User: The target is a cytochrome c domain-containing protein from an Acidobacteriota bacterium: MAQAAWLLLFIVWQAGAPPASTSSLDFDTFKSRVQPLLAEKRPGHARCITCHSTGTAFRLQRLPAGRTAYTDAESRKNFEAATRVVLPGVPLKSRLLTMPLAHEAGGTEFHPGGKHWESQDDPEWKALADWVRGTR

The starting design is an 86-residue minibinder: GLSAKKLLSPDELKEYKGMIEDLVDDLEDNEELAEKIVVQMARESFEEYYEVNKDKFKDDEDVKEVLKEFLEYFEEIYDEILERRR

The two are predicted to dock like this:
Amino acid sequence: MAQAAWLLLFIVWQAGAPPASTSSLDFDTFKSRVQPLLAEKRPGHARCITCHSTGTAFRLQRLPAGRTAYTDAESRKNFEAATRVVLPGVPLKSRLLTMPLAHEAGGTEFHPGGKHWESQDDPEWKALADWVRGTR
Amino acid sequence: GLSAKKLLSPDELKEYKGMIEDLVDDLEDNEELAEKIVVQMARESFEEYYEVNKDKFKDDEDVKEVLKEFLEYFEEIYDEILERRR
């Protein structure tokens, strides 16, 4: 009985290893590394902020013509929206990262806004993943 | 019925028009997708309106009517923008 209880404690302890969420999602890193990617226009795709200018699940602030930067308040709103679609520390369980990633690379099968990144080696996708991990 | 123009503030109407203009610009090479996204924008914008204004709705018929007004407004603006850019 004691060895079985000890083995169960080991299993529970290993399954409950500290999540990478000891890294809080960093707002300054979001503003400098992530938010510009959400506003970037890529050939064949709408910007993330364009399609996500409506809705309740992942709503981003619009950047009207003539403006190239968000205010701090707008950046806070974008940050809060992004955190709702992220599992801190776990990029490949975070919809922010898997919805726009090619299915062959570990992304979801479908996203109406398209697959913006073809590989986890893409520097832009890595910047998103690094932010979620808390490594930058 | 009530038009979306009567239900929304001037600032809200301006914002929605800008959103549709951005969509047309971003998807100029994919009008089929743009048309689908406009409908989705209308539905989501109605959902946001409904969440804030639940107490103004008496029954399901009110909900259907106002949703229809949002759909018609968004489609009207989309068609206007496309026409101007021909």

Where do they meet?

Reply: Binder helices 1 and 2 lie against a site made mostly of loops, spanning target Lys41 to Arg62, plus Pro112. Acidic binder side chains pair with target arginines. All structures and binding effects here are computed, not measured.

User: What does Asp26Gln/Leu27Val do?

Reply: In helix 1, Asp26 forms a salt bridge with target Arg47 and hydrogen bonds with its backbone and Thr50, while Leu27 rests against target His45 and Ala46. Computed binding goes down sharply, and no reliable placement emerges. Losing the charge plausibly disrupts that network, though valine may contribute.

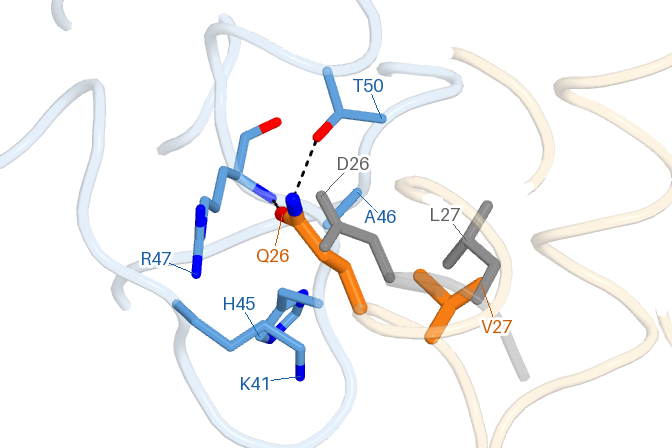
Asp26Gln/Leu27Val near target His45, Ala46, Arg47 and Thr50, with old side chains gray, new ones orange and target residues blue. Only one of the repeated predictions is pictured each time, with dashes for its possible hydrogen bonds; the description keeps to bonds found in a majority of the models.

User: What about Leu27Gln/Glu48Asp?

Reply: Leu27 covers target His45 and Ala46; Glu48, in helix 2, bonds to target Gly55 and Arg59. The predicted loss is large, with no dependable pose. A polar replacement may spoil leucine's packing, and aspartate has less reach.

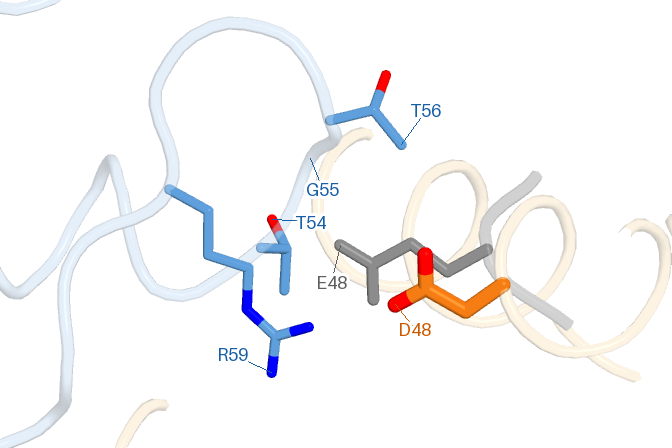
Glu48Asp overlaid on the earlier pose, near target Gly55 and Arg59.

User: And Glu48Tyr/Leu71Gln?

Reply: Glu48 has that salt bridge to target Arg59, while Leu71, in helix 3, has no lasting target contact. Computed binding goes up, making this the running best. Tyr48 lies against target Arg59, suggesting that an aromatic face can replace the charge pair, though neither change is isolated.

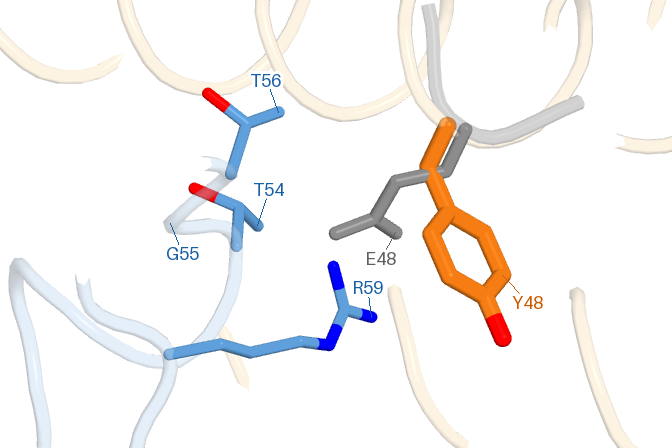
Glu48Tyr beside target Gly55, Thr56 and Arg59.

User: How does Asp22Asn/Glu47Gln fare on that design?

Reply: Asp22, in helix 1, pairs with target Arg62; Glu47, in helix 2, grazes target Thr56. There is a large predicted loss. The binder shifts, Asn22 only brushes target Thr50, and binder Glu15 and Gly18 also release Arg62. The charge at 22 probably helps anchor this region.

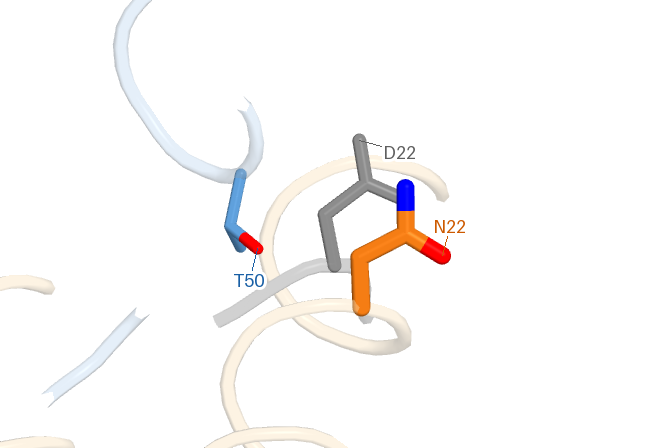
Asp22Asn near target Thr50, with the old binder overlaid on the new pose.

User: What happens with Leu27Ala/Met41Tyr?

Reply: Leu27 sits against target His45 and Ala46, and Met41, in helix 2, against target Thr54. Computed binding goes down steeply, leaving the placement uncertain. Alanine may leave a gap, or tyrosine may crowd the interface.

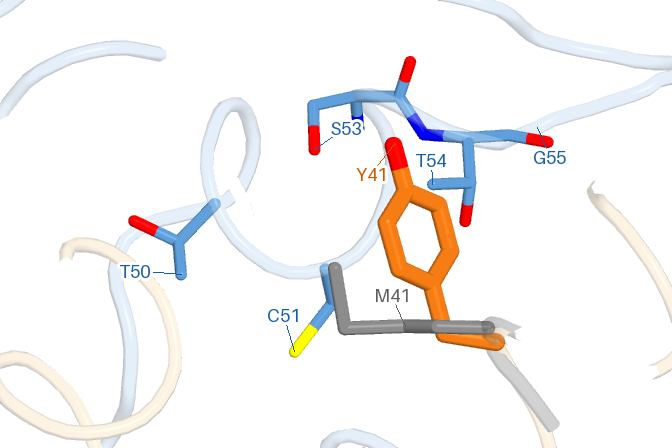
Met41Tyr overlaid on the earlier pose, near target Cys51 and Thr54.

User: And Glu15Asp/Glu44Asp?

Reply: Glu15, in helix 1, pairs with target Arg62; Glu44, in helix 2, hydrogen-bonds to target Thr54. This candidate gives a predicted loss. Asp15 turns to target Thr54 and Arg59, Asp44 only skims target Gly55, and binder Met41 and Tyr48 lose packing. The shorter acids may unsettle helix 2's fit.

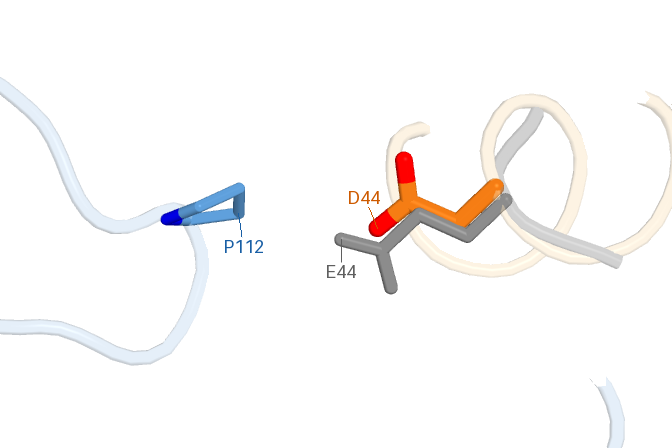
Glu44Asp near target Pro112, with the old binder overlaid on the new pose.

User: What does Glu15Ile/Gly18Ser do?

Reply: Both original helix 1 residues hold target Arg62, by a salt bridge and a backbone hydrogen bond respectively. The predicted loss is large, and no trustworthy pose results. Disturbing both links together may be responsible.

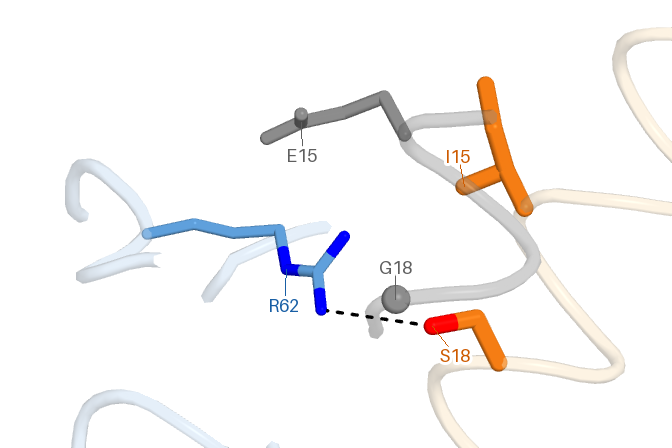
Glu15Ile/Gly18Ser beside target Arg62.

User: What about Leu33Gln/Glu47Asn?

Reply: These helix 2 residues lightly touch target Pro112 and Thr56, respectively. Computed binding goes far down. Gln33 grazes target Gly44 and the Pro112 loop, Asn47 has no stable partner, and binder Glu44 loses its hydrogen bond to target Thr54. These small differences hardly explain the drop.

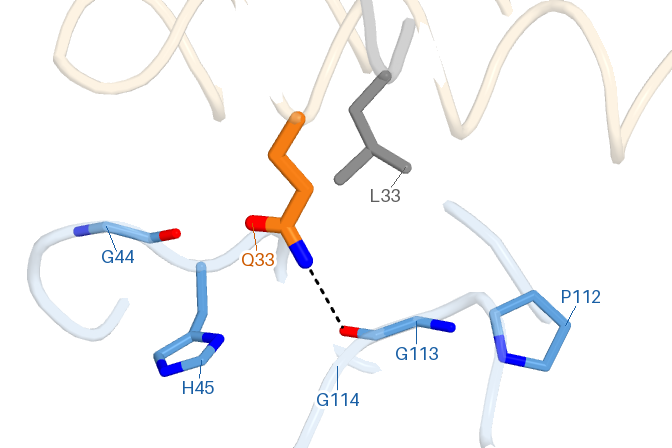
Leu33Gln near target Gly44, His45 and Pro112.

User: And Glu15Lys/Leu23Ile?

Reply: Glu15 pairs with target Arg62, and Leu23, further along helix 1, leans on target Thr50. The result is a large predicted loss. Lys15 loses contact, Ile23 scarcely reaches the threonine, and binder Tyr48 leaves target Arg59. Charge reversal or isoleucine's branching could be at fault in this pose.

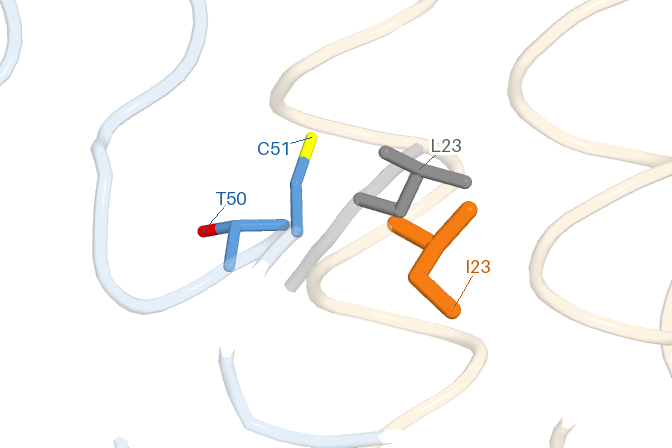
Leu23Ile beside target Thr50 and Cys51.

User: How does Gly18Tyr/Ile37Leu fare?

Reply: Gly18's backbone bonds to target Arg62, and Ile37, in helix 2, rests on target Pro112. A predicted gain makes this the running best. Tyr18 lies against the arginine, while Leu37 only brushes the proline and its surroundings. The pose shifts, bringing binder Glu15 to target Thr54 and Arg59. Aromatic packing on arginine may help, but the changes share the credit.

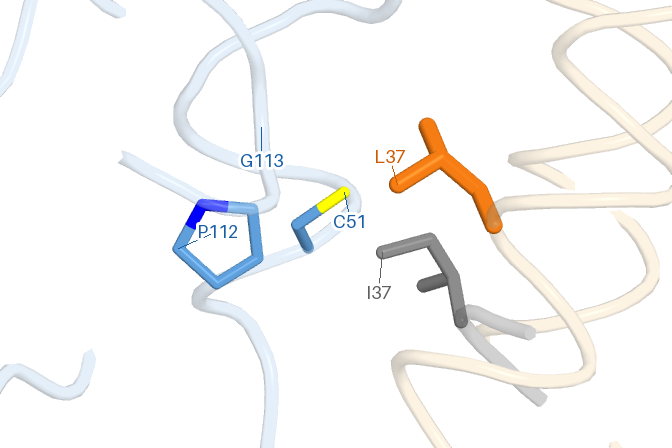
Ile37Leu near target Cys51, Pro112 and Gly113.

User: From there, what does Gln40Tyr/Asp60Glu do?

Reply: Gln40, in helix 2, meets target Pro112; Asp60, in helix 3, has no regular target partner. Computed binding holds about level, so neither change is kept. Tyr40 spans target Phe110 and Pro112, and binder Leu37 gains the proline as Glu44 loses it, perhaps an even trade.

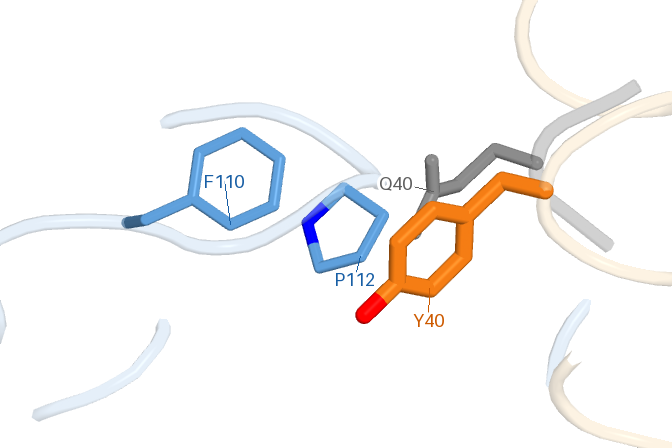
Gln40Tyr beside target Phe110 and Pro112.

User: And Glu15Lys/Asn30Ser?

Reply: Glu15 now bonds to target Thr54 and Arg59, and Asn30, in a loop, to the backbone of target Gly44. Computed binding is essentially unchanged, and the running best stays. Lys15 still meets the threonine, while Ser30 disengages. Those polar bonds seem dispensable in this pose.

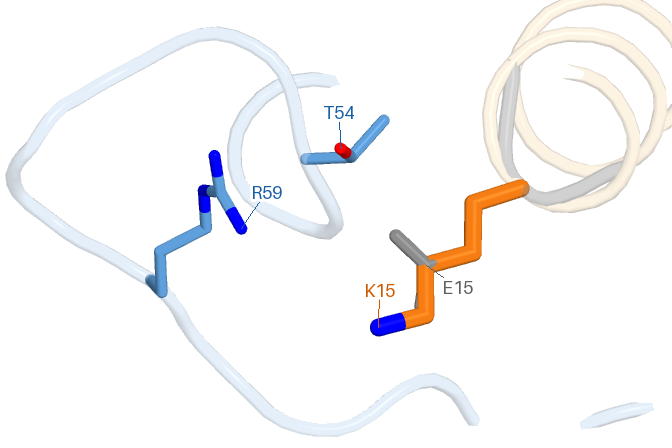
Glu15Lys near target Thr54 and Arg59.

User: What about Asp26Ser/Leu27Ile?

Reply: Asp26 bonds to target Lys41, Arg47 and Thr50, and Leu27 covers target His45 and Ala46. Computed binding goes down heavily, without a credible pose. Serine lacks the charge and isoleucine alters the shape, so this pair probably needs a precise fit.

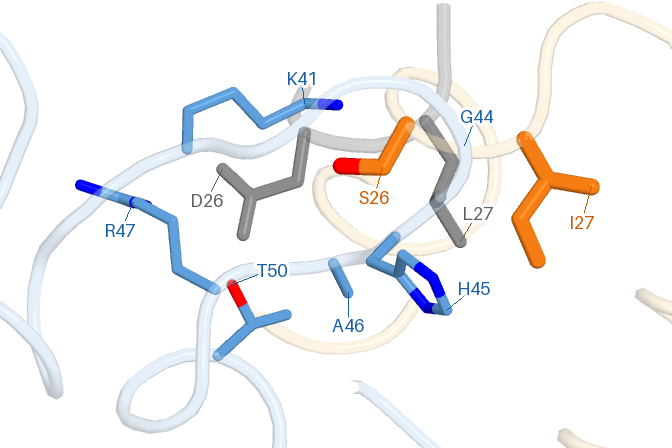
Asp26Ser/Leu27Ile near target His45, Ala46, Arg47 and Thr50.

User: What happens with Met19Phe/Gln40Tyr?

Reply: Met19, in helix 1, contacts target Cys51 and Thr54, and Gln40 target Pro112. The prediction hardly moves, so neither is adopted. Phe19 adds target Thr50 and Tyr40 keeps the proline, but packing lost at binder Met41, Glu44 and Tyr48 may offset any benefit.

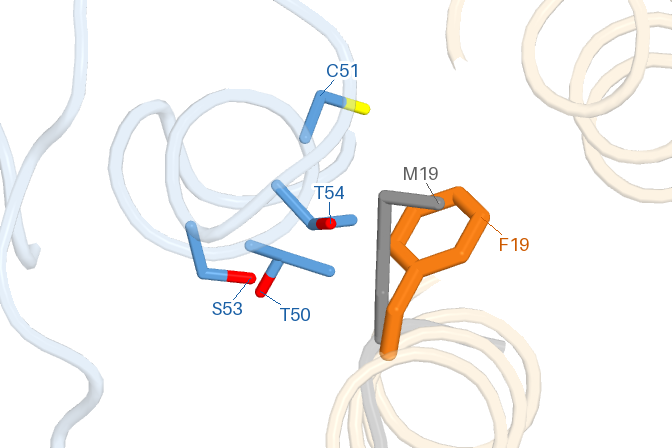
Met19Phe beside target Thr50, Cys51 and Thr54.

User: And Met41Lys/Ile81Val?

Reply: Met41 now rests on target Cys51; Ile81, in helix 3, has no persistent target contact. Computed binding stays similar, and the running best stands. Binder Lys41 hydrogen-bonds to the cysteine's backbone, possibly balanced by binder Asp29 losing its bonds to target Lys41 and Gly44.

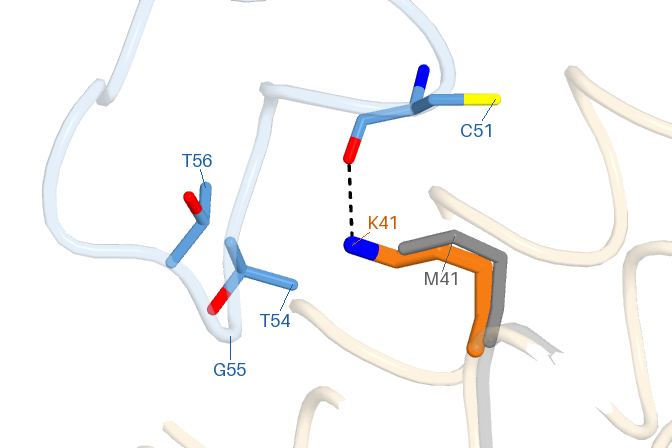
Met41Lys near target Cys51 and Thr54.

User: What does Glu15Asn/Asp25Lys do?

Reply: Glu15 engages target Thr54 and Arg59, while Asp25, also in helix 1, has no steady partner. There is no clear predicted difference, and neither is retained. Asn15 keeps packing against the threonine, again suggesting that the salt bridge is optional here.

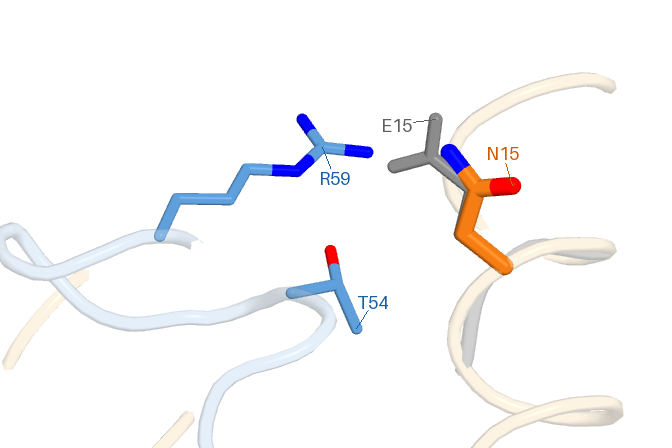
Glu15Asn beside target Thr54 and Arg59.

User: How about Gln40Tyr/Met41Lys?

Reply: Gln40 touches target Pro112, and Met41 target Cys51. Computed binding goes up, and this becomes the running best. Tyr40 and Leu37 both press on the proline, while binder Lys41 bonds to the backbones of target Cys51 and Thr54. Neither change brings a gain in its earlier pairings, so they may cooperate to seat helix 2.

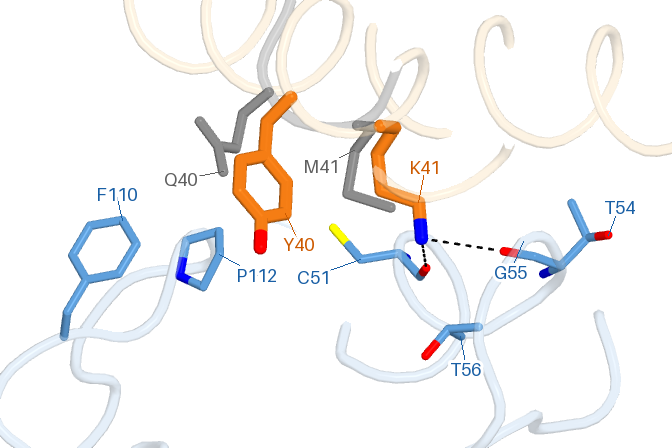
Gln40Tyr/Met41Lys near target Cys51, Thr54, Phe110 and Pro112.

User: On that design, what does Met19Phe/Phe74Leu do?

Reply: Met19 lies on target Thr54; Phe74, in helix 3, has no sustained target contact. A predicted loss follows. Phe19 adds target Thr50 and Cys51, but binder Asp26 loses its packing on Thr50. The ring may compete for space, or Leu74 may affect the fold.

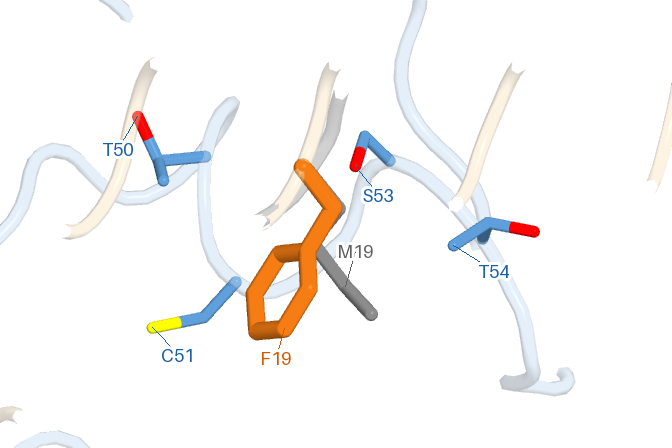
Met19Phe near target Thr50, Cys51, Ser53 and Thr54.

User: And Glu15Asn/Met19Phe?

Reply: Both original residues contact target Thr54, and Glu15 also pairs with target Arg59. Computed binding goes down. Asn15 only grazes that threonine, while Phe19 meets target Thr50 and Cys51. Binder Asp26 again loses its packing on Thr50, suggesting that phenylalanine, tolerated earlier, fits this design less well.

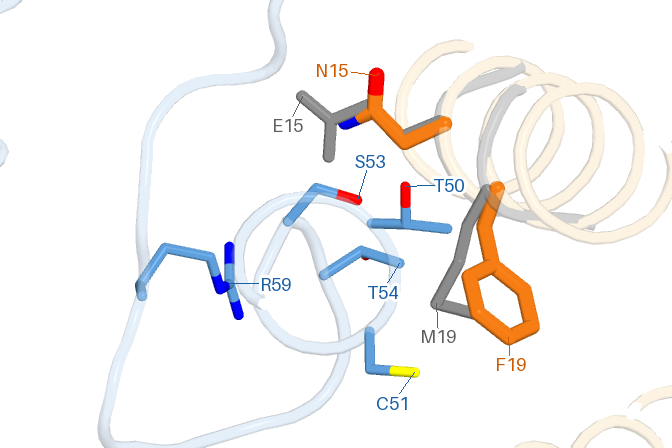
Glu15Asn/Met19Phe beside target Thr50, Cys51, Thr54 and Arg59.

User: Which design is best overall?

Reply: The one carrying Gly18Tyr/Ile37Leu/Gln40Tyr/Met41Lys/Glu48Tyr/Leu71Gln, with a confidently modelled interface and a large predicted gain over the start: GLSAKKLLSPDELKEYKYMIEDLVDDLEDNEELAEKLVVYKARESFEYYYEVNKDKFKDDEDVKEVLKEFQEYFEEIYDEILERRR

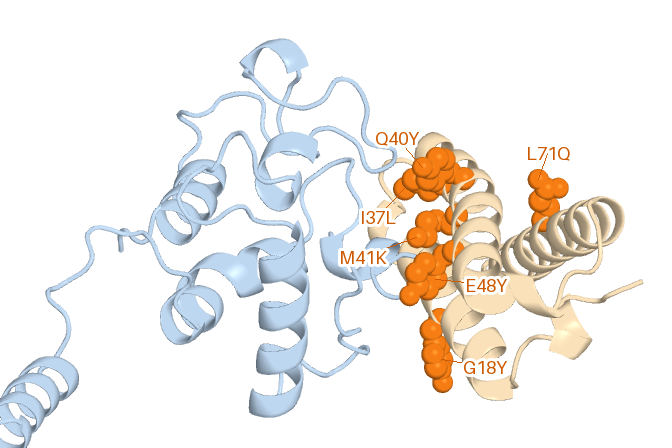
The final complex, with the target pale blue, the binder pale orange and changed side chains as orange spheres.

User: What does this target want from a binder?

Reply: In helix 1, the predictions favor aspartates at 22 and 26, facing target Arg62 and Arg47, and leucines at 23 and 27, against target Thr50, His45 and Ala46. Around them, they favor tyrosines at 18, 40 and 48, covering target Arg62, Pro112 and the Gly55 to Ala57 loop. Alongside Tyr40, a lysine at 41 supplies hydrogen bonds to the target backbone. Binder position 15 is more forgiving in the shifted pose.

They argue against neutralizing those aspartates, reshaping those leucines, or putting phenylalanine at 19 once Tyr40 and Lys41 are present. Leu33Gln/Glu47Asn and Glu15Asp/Glu44Asp are also disfavored. Because the changes all come in pairs, each single-position preference remains an inference.